The target is an archaeal DUF835 domain-containing protein, or possibly one domain of it. Its binding site combines largely hydrophobic strands, an adjoining helix and a rim of charged loops. All structures and binding outcomes described here come from computation, and none has been measured.

The target sequence is MSSLLIITPVEKLQKKINKIVSSMQNCTGIYVSLNKTQKSIEETLKKNKIKTEKIFFIDCVTSEKQKEEVLHISPRDLEKLSYAISSFIKEIKGEKFLIIDALSTLLIYNDENKVAAFVKEIADYASENNARVIAFSPSTKGEELLNKIFNFFDKVEKEEDEIKTRKKQDLIY

The starting design, a 64-residue minibinder, is NLELLREALKNLKEFVKGAKKEVKRLRRAGEKKETVDKAVGALEYRKFLARRVAKLIKYEEAQQ

The two are predicted to dock like this:
Amino acid sequence: MSSLLIITPVEKLQKKINKIVSSMQNCTGIYVSLNKTQKSIEETLKKNKIKTEKIFFIDCVTSEKQKEEVLHISPRDLEKLSYAISSFIKEIKGEKFLIIDALSTLLIYNDENKVAAFVKEIADYASENNARVIAFSPSTKGEELLNKIFNFFDKVEKEEDEIKTRKKQDLIY
Amino acid sequence: NLELLREALKNLKEFVKGAKKEVKRLRRAGEKKETVDKAVGALEYRKFLARRVAKLIKYEEAQQ
Repeated sequence: MSSLLIITPVEKLQKKINKIVSSMQNCTGIYVSLNKTQKSIEETLKKNKIKTEKIFFIDCVTSEKQKEEVLHISPRDLEKLSYAISSFIKEIKGEKFLIIDALSTLLIYNDENKVAAFVKEIADYASENNARVIAFSPSTKGEELLNKIFNFFDKVEKEEDEIKTRKKQDLIY
Repeated sequence: NLELLREALKNLKEFVKGAKKEVKRLRRAGEKKETVDKAVGALEYRKFLARRVAKLIKYEEAQQ
């Protein structure tokens, strides 16, 4: 199993990311940051005692010029993003991971079909090259996209709200 | 592991050399700006990845 889609309430998203990344901090990985700057996410991980030295960050938030230690890619440029991810997966041998935080943010900048194609390409490539892909999405955004892409992942985990659970019980009666 | 990272760096350095030659070839051929820019972007990404792998190798060596 090489790909996992995690759907969780927006307020629990970072906590879930921290838990997943912590479990893989001894592996080399690439972190695609679509919601926070590289500096912000590195600080958050370090505050939670998660080692970041083995993590290659792609900052999709900042439009600043490329700095030596920071790779910046526009969230509109899915071709460049796909190339960067694929090159990492190909060149880094052994166990490795890819974090996409978060898929729904790409919909701000790209049409849904382009995002779905991007996700399929990355998931397929990772499966062929011994890379784990963990993509995150808030449960209240991008539902149409999620319906198009869930079959591209080996596993889909969805965290349900307590309100939805209570309505489900009411419907039984 | 460290052996795999060293192999990756070796391969990346060769890719950087090839990418530099490709950019040079495209410019000499008078290719479109868009085509040259894509090749330059690929070169810059390979250089970035090589630098990060080299840094990771040093980090791993310090852990031994």

The binder's second helix supplies most of the starting interface. Its Y45, F48, L49 and V53 cover a patch that includes target F56, L71, Y83 and F88, while R46, K55 and E60 form salt bridges with target E91, E69 and K54, respectively. The first helix rests against target E91 and K93. Each candidate is compared with the parent sequence, the best design at that point.

If the binder undergoes N11M/E60D, its complex with the target is predicted to form far less readily. In the parent sequence, N11 only grazes target E91, whereas E60 pairs with target K54. The shorter aspartate may not reach that lysine, but the candidate cannot be placed reliably, and neither edit is isolated.

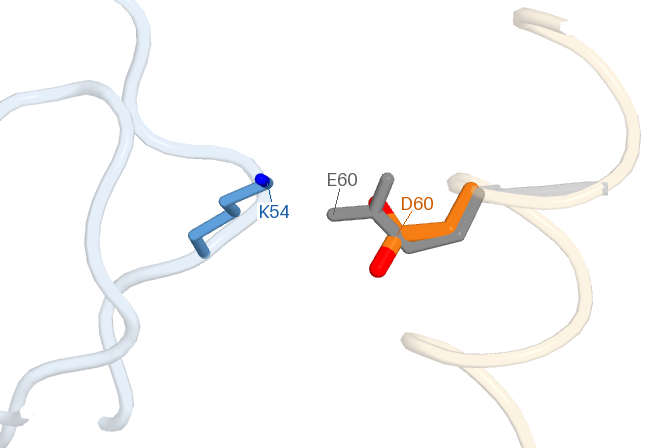
E60D beside target K54, with the old side chain gray, the new one orange and the target blue. Throughout, dashed lines are the polar contacts of just the one model drawn; the text follows the consensus of the predictions, so the two can differ.

The L4Y/R46V candidate is expected to engage the target much less strongly than the parent sequence does. Binder L4 lies against target K93, and R46 bonds to target Y83 and E91. Valine can supply neither polar interaction, a plausible cost, although no dependable bound structure emerges.

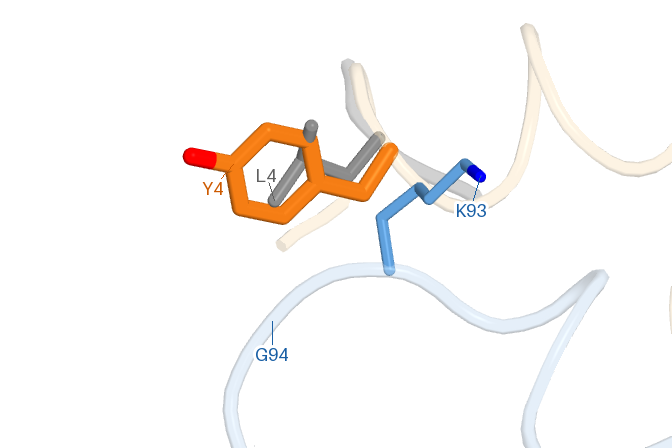
L4Y near target K93 and G94.

In models of the complex, the Y59K candidate binds less favorably than the parent sequence. The tyrosine packs against target E53, and the lysine's placement is uncertain. A complementary charge seems a poor substitute for the ring.

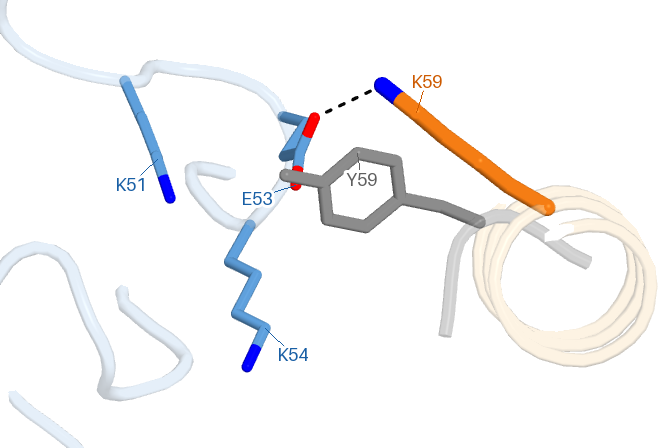
Y59K with target K51, E53 and K54.

Checked in silico, F48W looks like a large upgrade. Phenylalanine contacts target E69, V70 and L71; tryptophan keeps E69 and L71, reaches I30 and F56, and hydrogen-bonds to the E69 backbone. Its larger ring and NH donor probably suit a hydrophobic patch edged by accessible backbone. This candidate becomes the parent sequence.

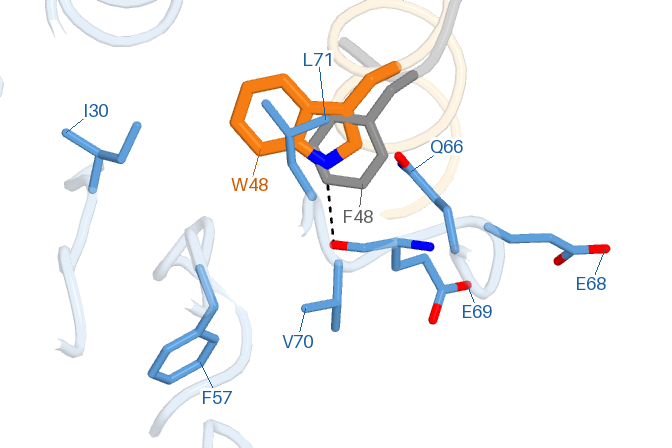
F48W among target I30, E69, V70 and L71.

Introducing L12I/Y45Q is predicted to raise binding. Isoleucine preserves the contact with target E91. Glutamine gives up target I73 but stays against L71, Y83 and A84 and hydrogen-bonds to the backbone of K80 and A84, while binder K38 gains a salt bridge with target E79. These polar contacts may explain the gain, though the edits are not tested separately. Both are carried forward.

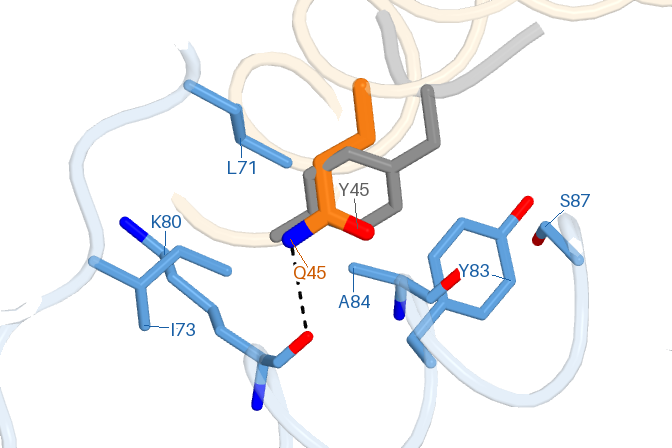
Y45Q with target L71, K80, Y83 and A84.

With L4I/Y59K, the complex is expected to form far less readily. Isoleucine sits more closely against target K93 than leucine does, but lysine loses most of the tyrosine's contact with target E53, and binder R52 loses its bond to that residue's backbone. The direction agrees with Y59K alone.

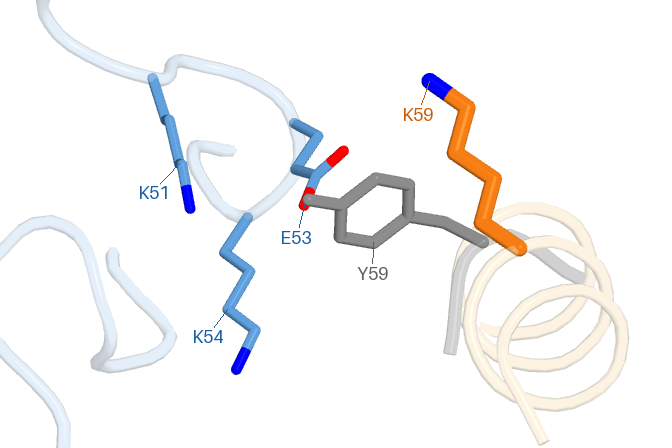
Y59K beside target K51, E53 and K54.

The R51H/R52V candidate is predicted to engage the target much less strongly than the parent sequence does. Binder R51 hydrogen-bonds to the target backbone at E68, and R52 at E53 and I55. Histidine still touches target E68, and valine meets F56 and F88, but those bonds disappear, suggesting that packing cannot replace them.

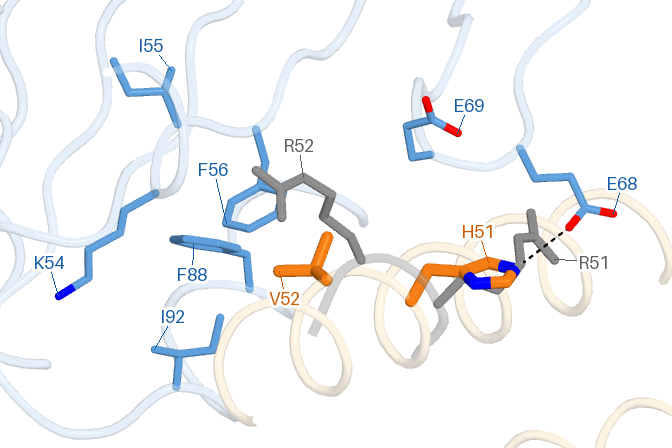
R52V and R51H with target I55, F56, E68 and F88.

In the modelled complex, the N11D/R46H candidate binds more favorably than the parent sequence. Where asparagine merely brushes target E91, aspartate forms a salt bridge with target K93, despite the like charge of E91 nearby. Histidine exchanges arginine's hydrogen bond to target Y83 for packing against Y83 and E91. Either change could be responsible, and both enter the parent sequence.

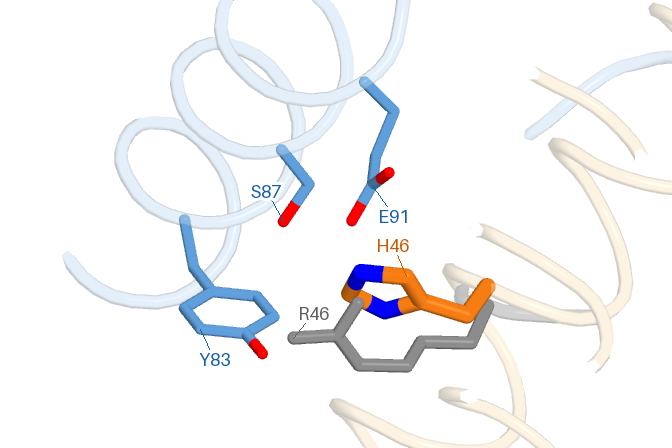
R46H beside target Y83, S87 and E91.

Assessed computationally, R52T looks like a large downgrade. Threonine retains contact with target F56 but loses the backbone bonds to target E53 and I55, and the salt bridge from binder D11 also goes. This single edit suggests that the position needs arginine's reach and hydrogen-bond donors, which valine also lacks.

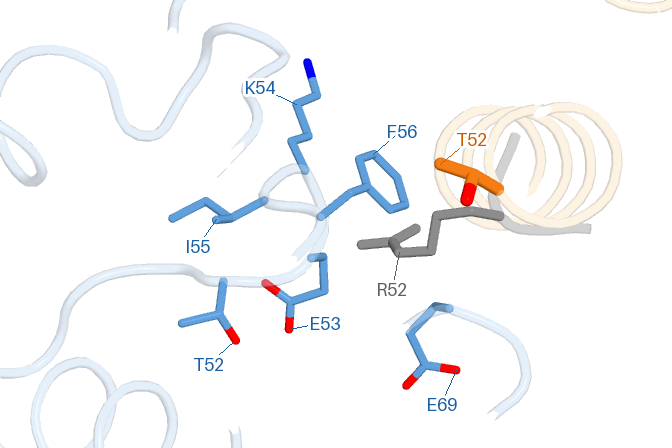
R52T with target E53, I55 and F56.

Introducing W48Y/Y59F is expected to lower binding. Tyrosine keeps target V70 and L71 and adds F88, but loses F56 and the E69 backbone bond; binder Q45 also loses its backbone bonds. Phenylalanine still lies against target E53, so the contacts point tentatively toward position 48.

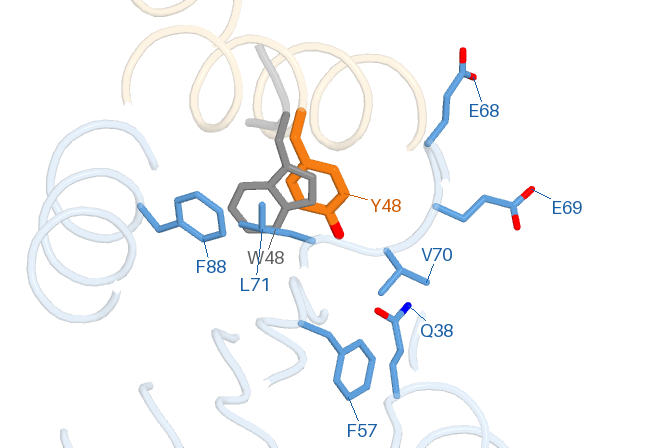
W48Y among target E69, V70, L71 and F88.

If the binder undergoes I12R/W48M, the complex is predicted to form far less readily. The edits replace the isoleucine against target E91 and the ring spanning target F56, E69, V70 and L71. Methionine cannot donate tryptophan's hydrogen bond, but without a trustworthy bound arrangement the cause remains uncertain.

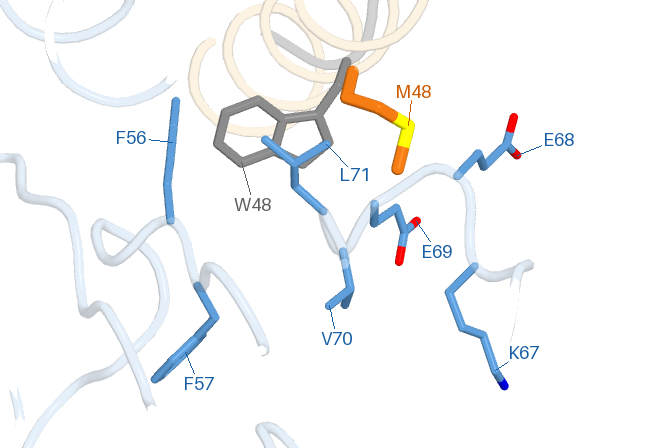
W48M with target F56, E69, V70 and L71.

The A8R candidate is computed to engage the target less strongly than the parent sequence does. Both side chains touch target K93, but arginine brings a positive charge beside it, and binder L4 and D11 lose their contacts with that lysine. Repulsion and crowding are plausible causes.

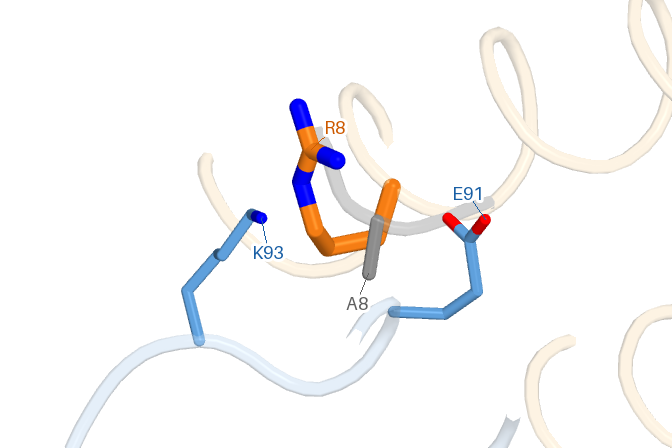
A8R near target E91 and K93.

In models of the complex, A8M/F15E binds less favorably than the parent sequence. Methionine extends alanine's contact with target K93 to I92, while glutamate replaces a ring that skims target Y83 and puts negative charge near target E91. Either the added bulk or the repulsion may be at fault.

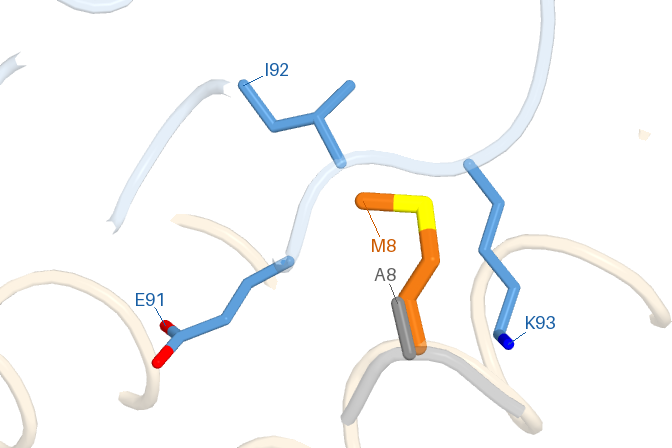
A8M beside target E91, I92 and K93.

Checked in silico, W48F/Y59E looks like a downgrade. Phenylalanine covers the same target residues as tryptophan but cannot bond to the E69 backbone, consistent with the earlier gain from F48W. Glutamate keeps the tyrosine's contact with target E53, though pairing two acids may carry its own cost.

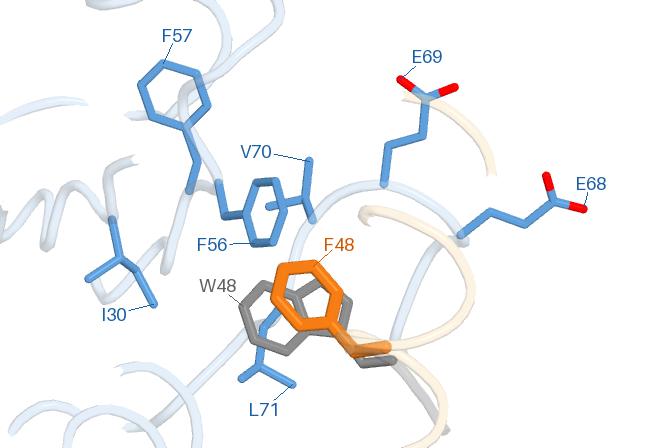
W48F among target F56, E69, V70 and L71.

Introducing D11L/I12E is predicted to lower binding. Leucine forfeits the salt bridge with target K93, and glutamate turns a packing contact with target E91 into an encounter between like charges. Both changes plausibly worsen the electrostatic fit of the first helix.

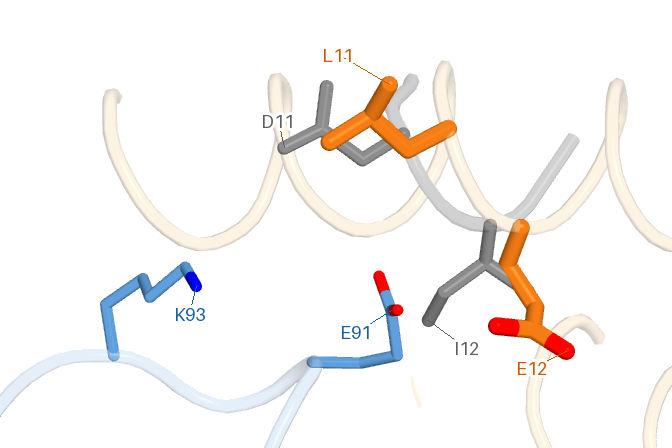
D11L and I12E with target E91 and K93.

With W48N/R51H, the complex is expected to form less readily. Asparagine bonds to the target backbone at K67 and E68 but abandons tryptophan's packing, and histidine trades arginine's bond to target E68 for contact with E68 and E69. Hydrogen bonding alone appears insufficient at position 48, although the second edit clouds that reading.

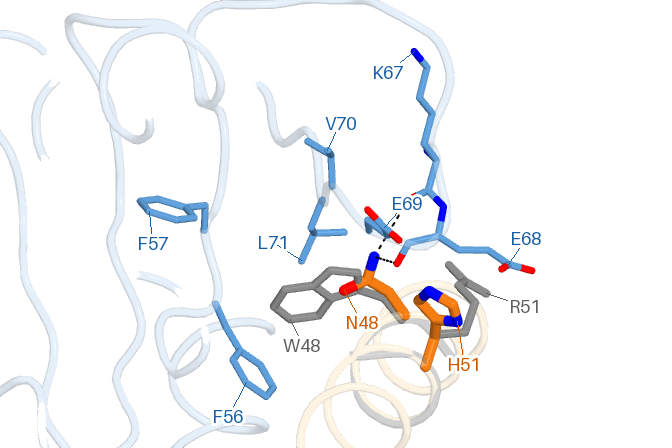
W48N and R51H near target F56, K67, E68 and E69.

The R51N candidate is predicted to engage the target about as strongly as the parent sequence does. Asparagine preserves the backbone bond to target E68 and also rests against that residue, so arginine's charge seems dispensable here. The parent sequence keeps R51.

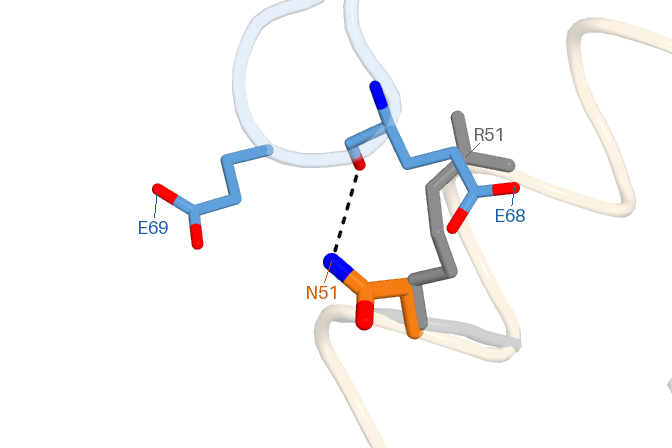
R51N beside target E68 and E69.

In the modelled complex, K38R/L56P binds far less favorably than the parent sequence. Arginine fails to maintain lysine's salt bridge with target E79. Proline touches target K54 as leucine does, but it lacks a backbone NH and may distort the second helix. The two effects cannot be separated.

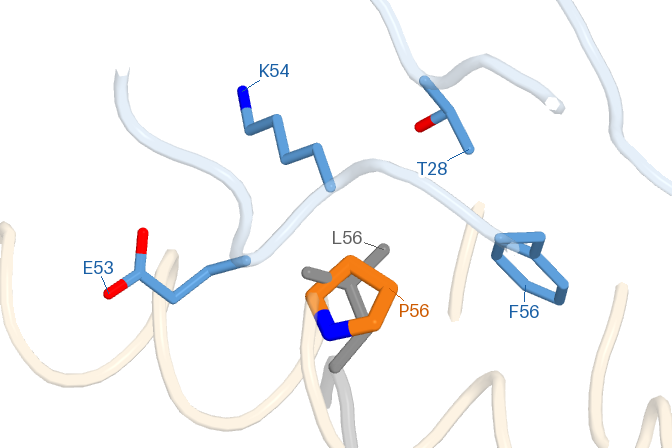
L56P with target T28, E53, K54 and F56.

The best design overall carries N11D/L12I/Y45Q/R46H/F48W. It is predicted to bind far more favorably than the starting design, with a confidently modelled interface.

Its sequence is NLELLREALKDIKEFVKGAKKEVKRLRRAGEKKETVDKAVGALEQHKWLARRVAKLIKYEEAQQ

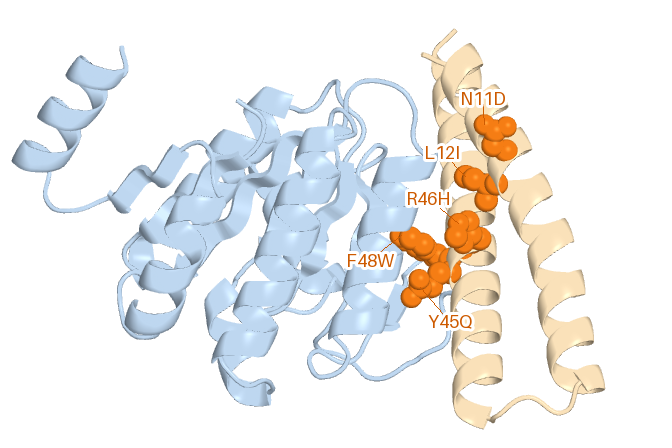
The final complex, with the target pale blue, the binder pale orange and side chains that differ from the start as orange spheres.

The predictions favor a helix that covers the target's hydrophobic patch while hydrogen-bonding to the backbone around it. The clearest preferences are tryptophan at binder position 48, which both packs against target F56 and L71 and bonds to E69, and arginine at 52, which reaches the target backbone at E53 and I55. Binder L49 and V53 add hydrophobic cover, though neither is varied. Tyrosine is preferred to lysine at 59, while 51 accepts either arginine or asparagine as a donor to target E68.

Paired edits give more tentative support to binder Q45 and H46 against the target helix, I12 against target E91, and salt bridges from D11, K38 and E60 to target K93, E79 and K54. The predictions disfavor smaller side chains at 48 and 52 and arginine at 8 beside target K93. Less certainly, they also disfavor glutamate at 12 or 15 near target E91, and proline within the main binding helix.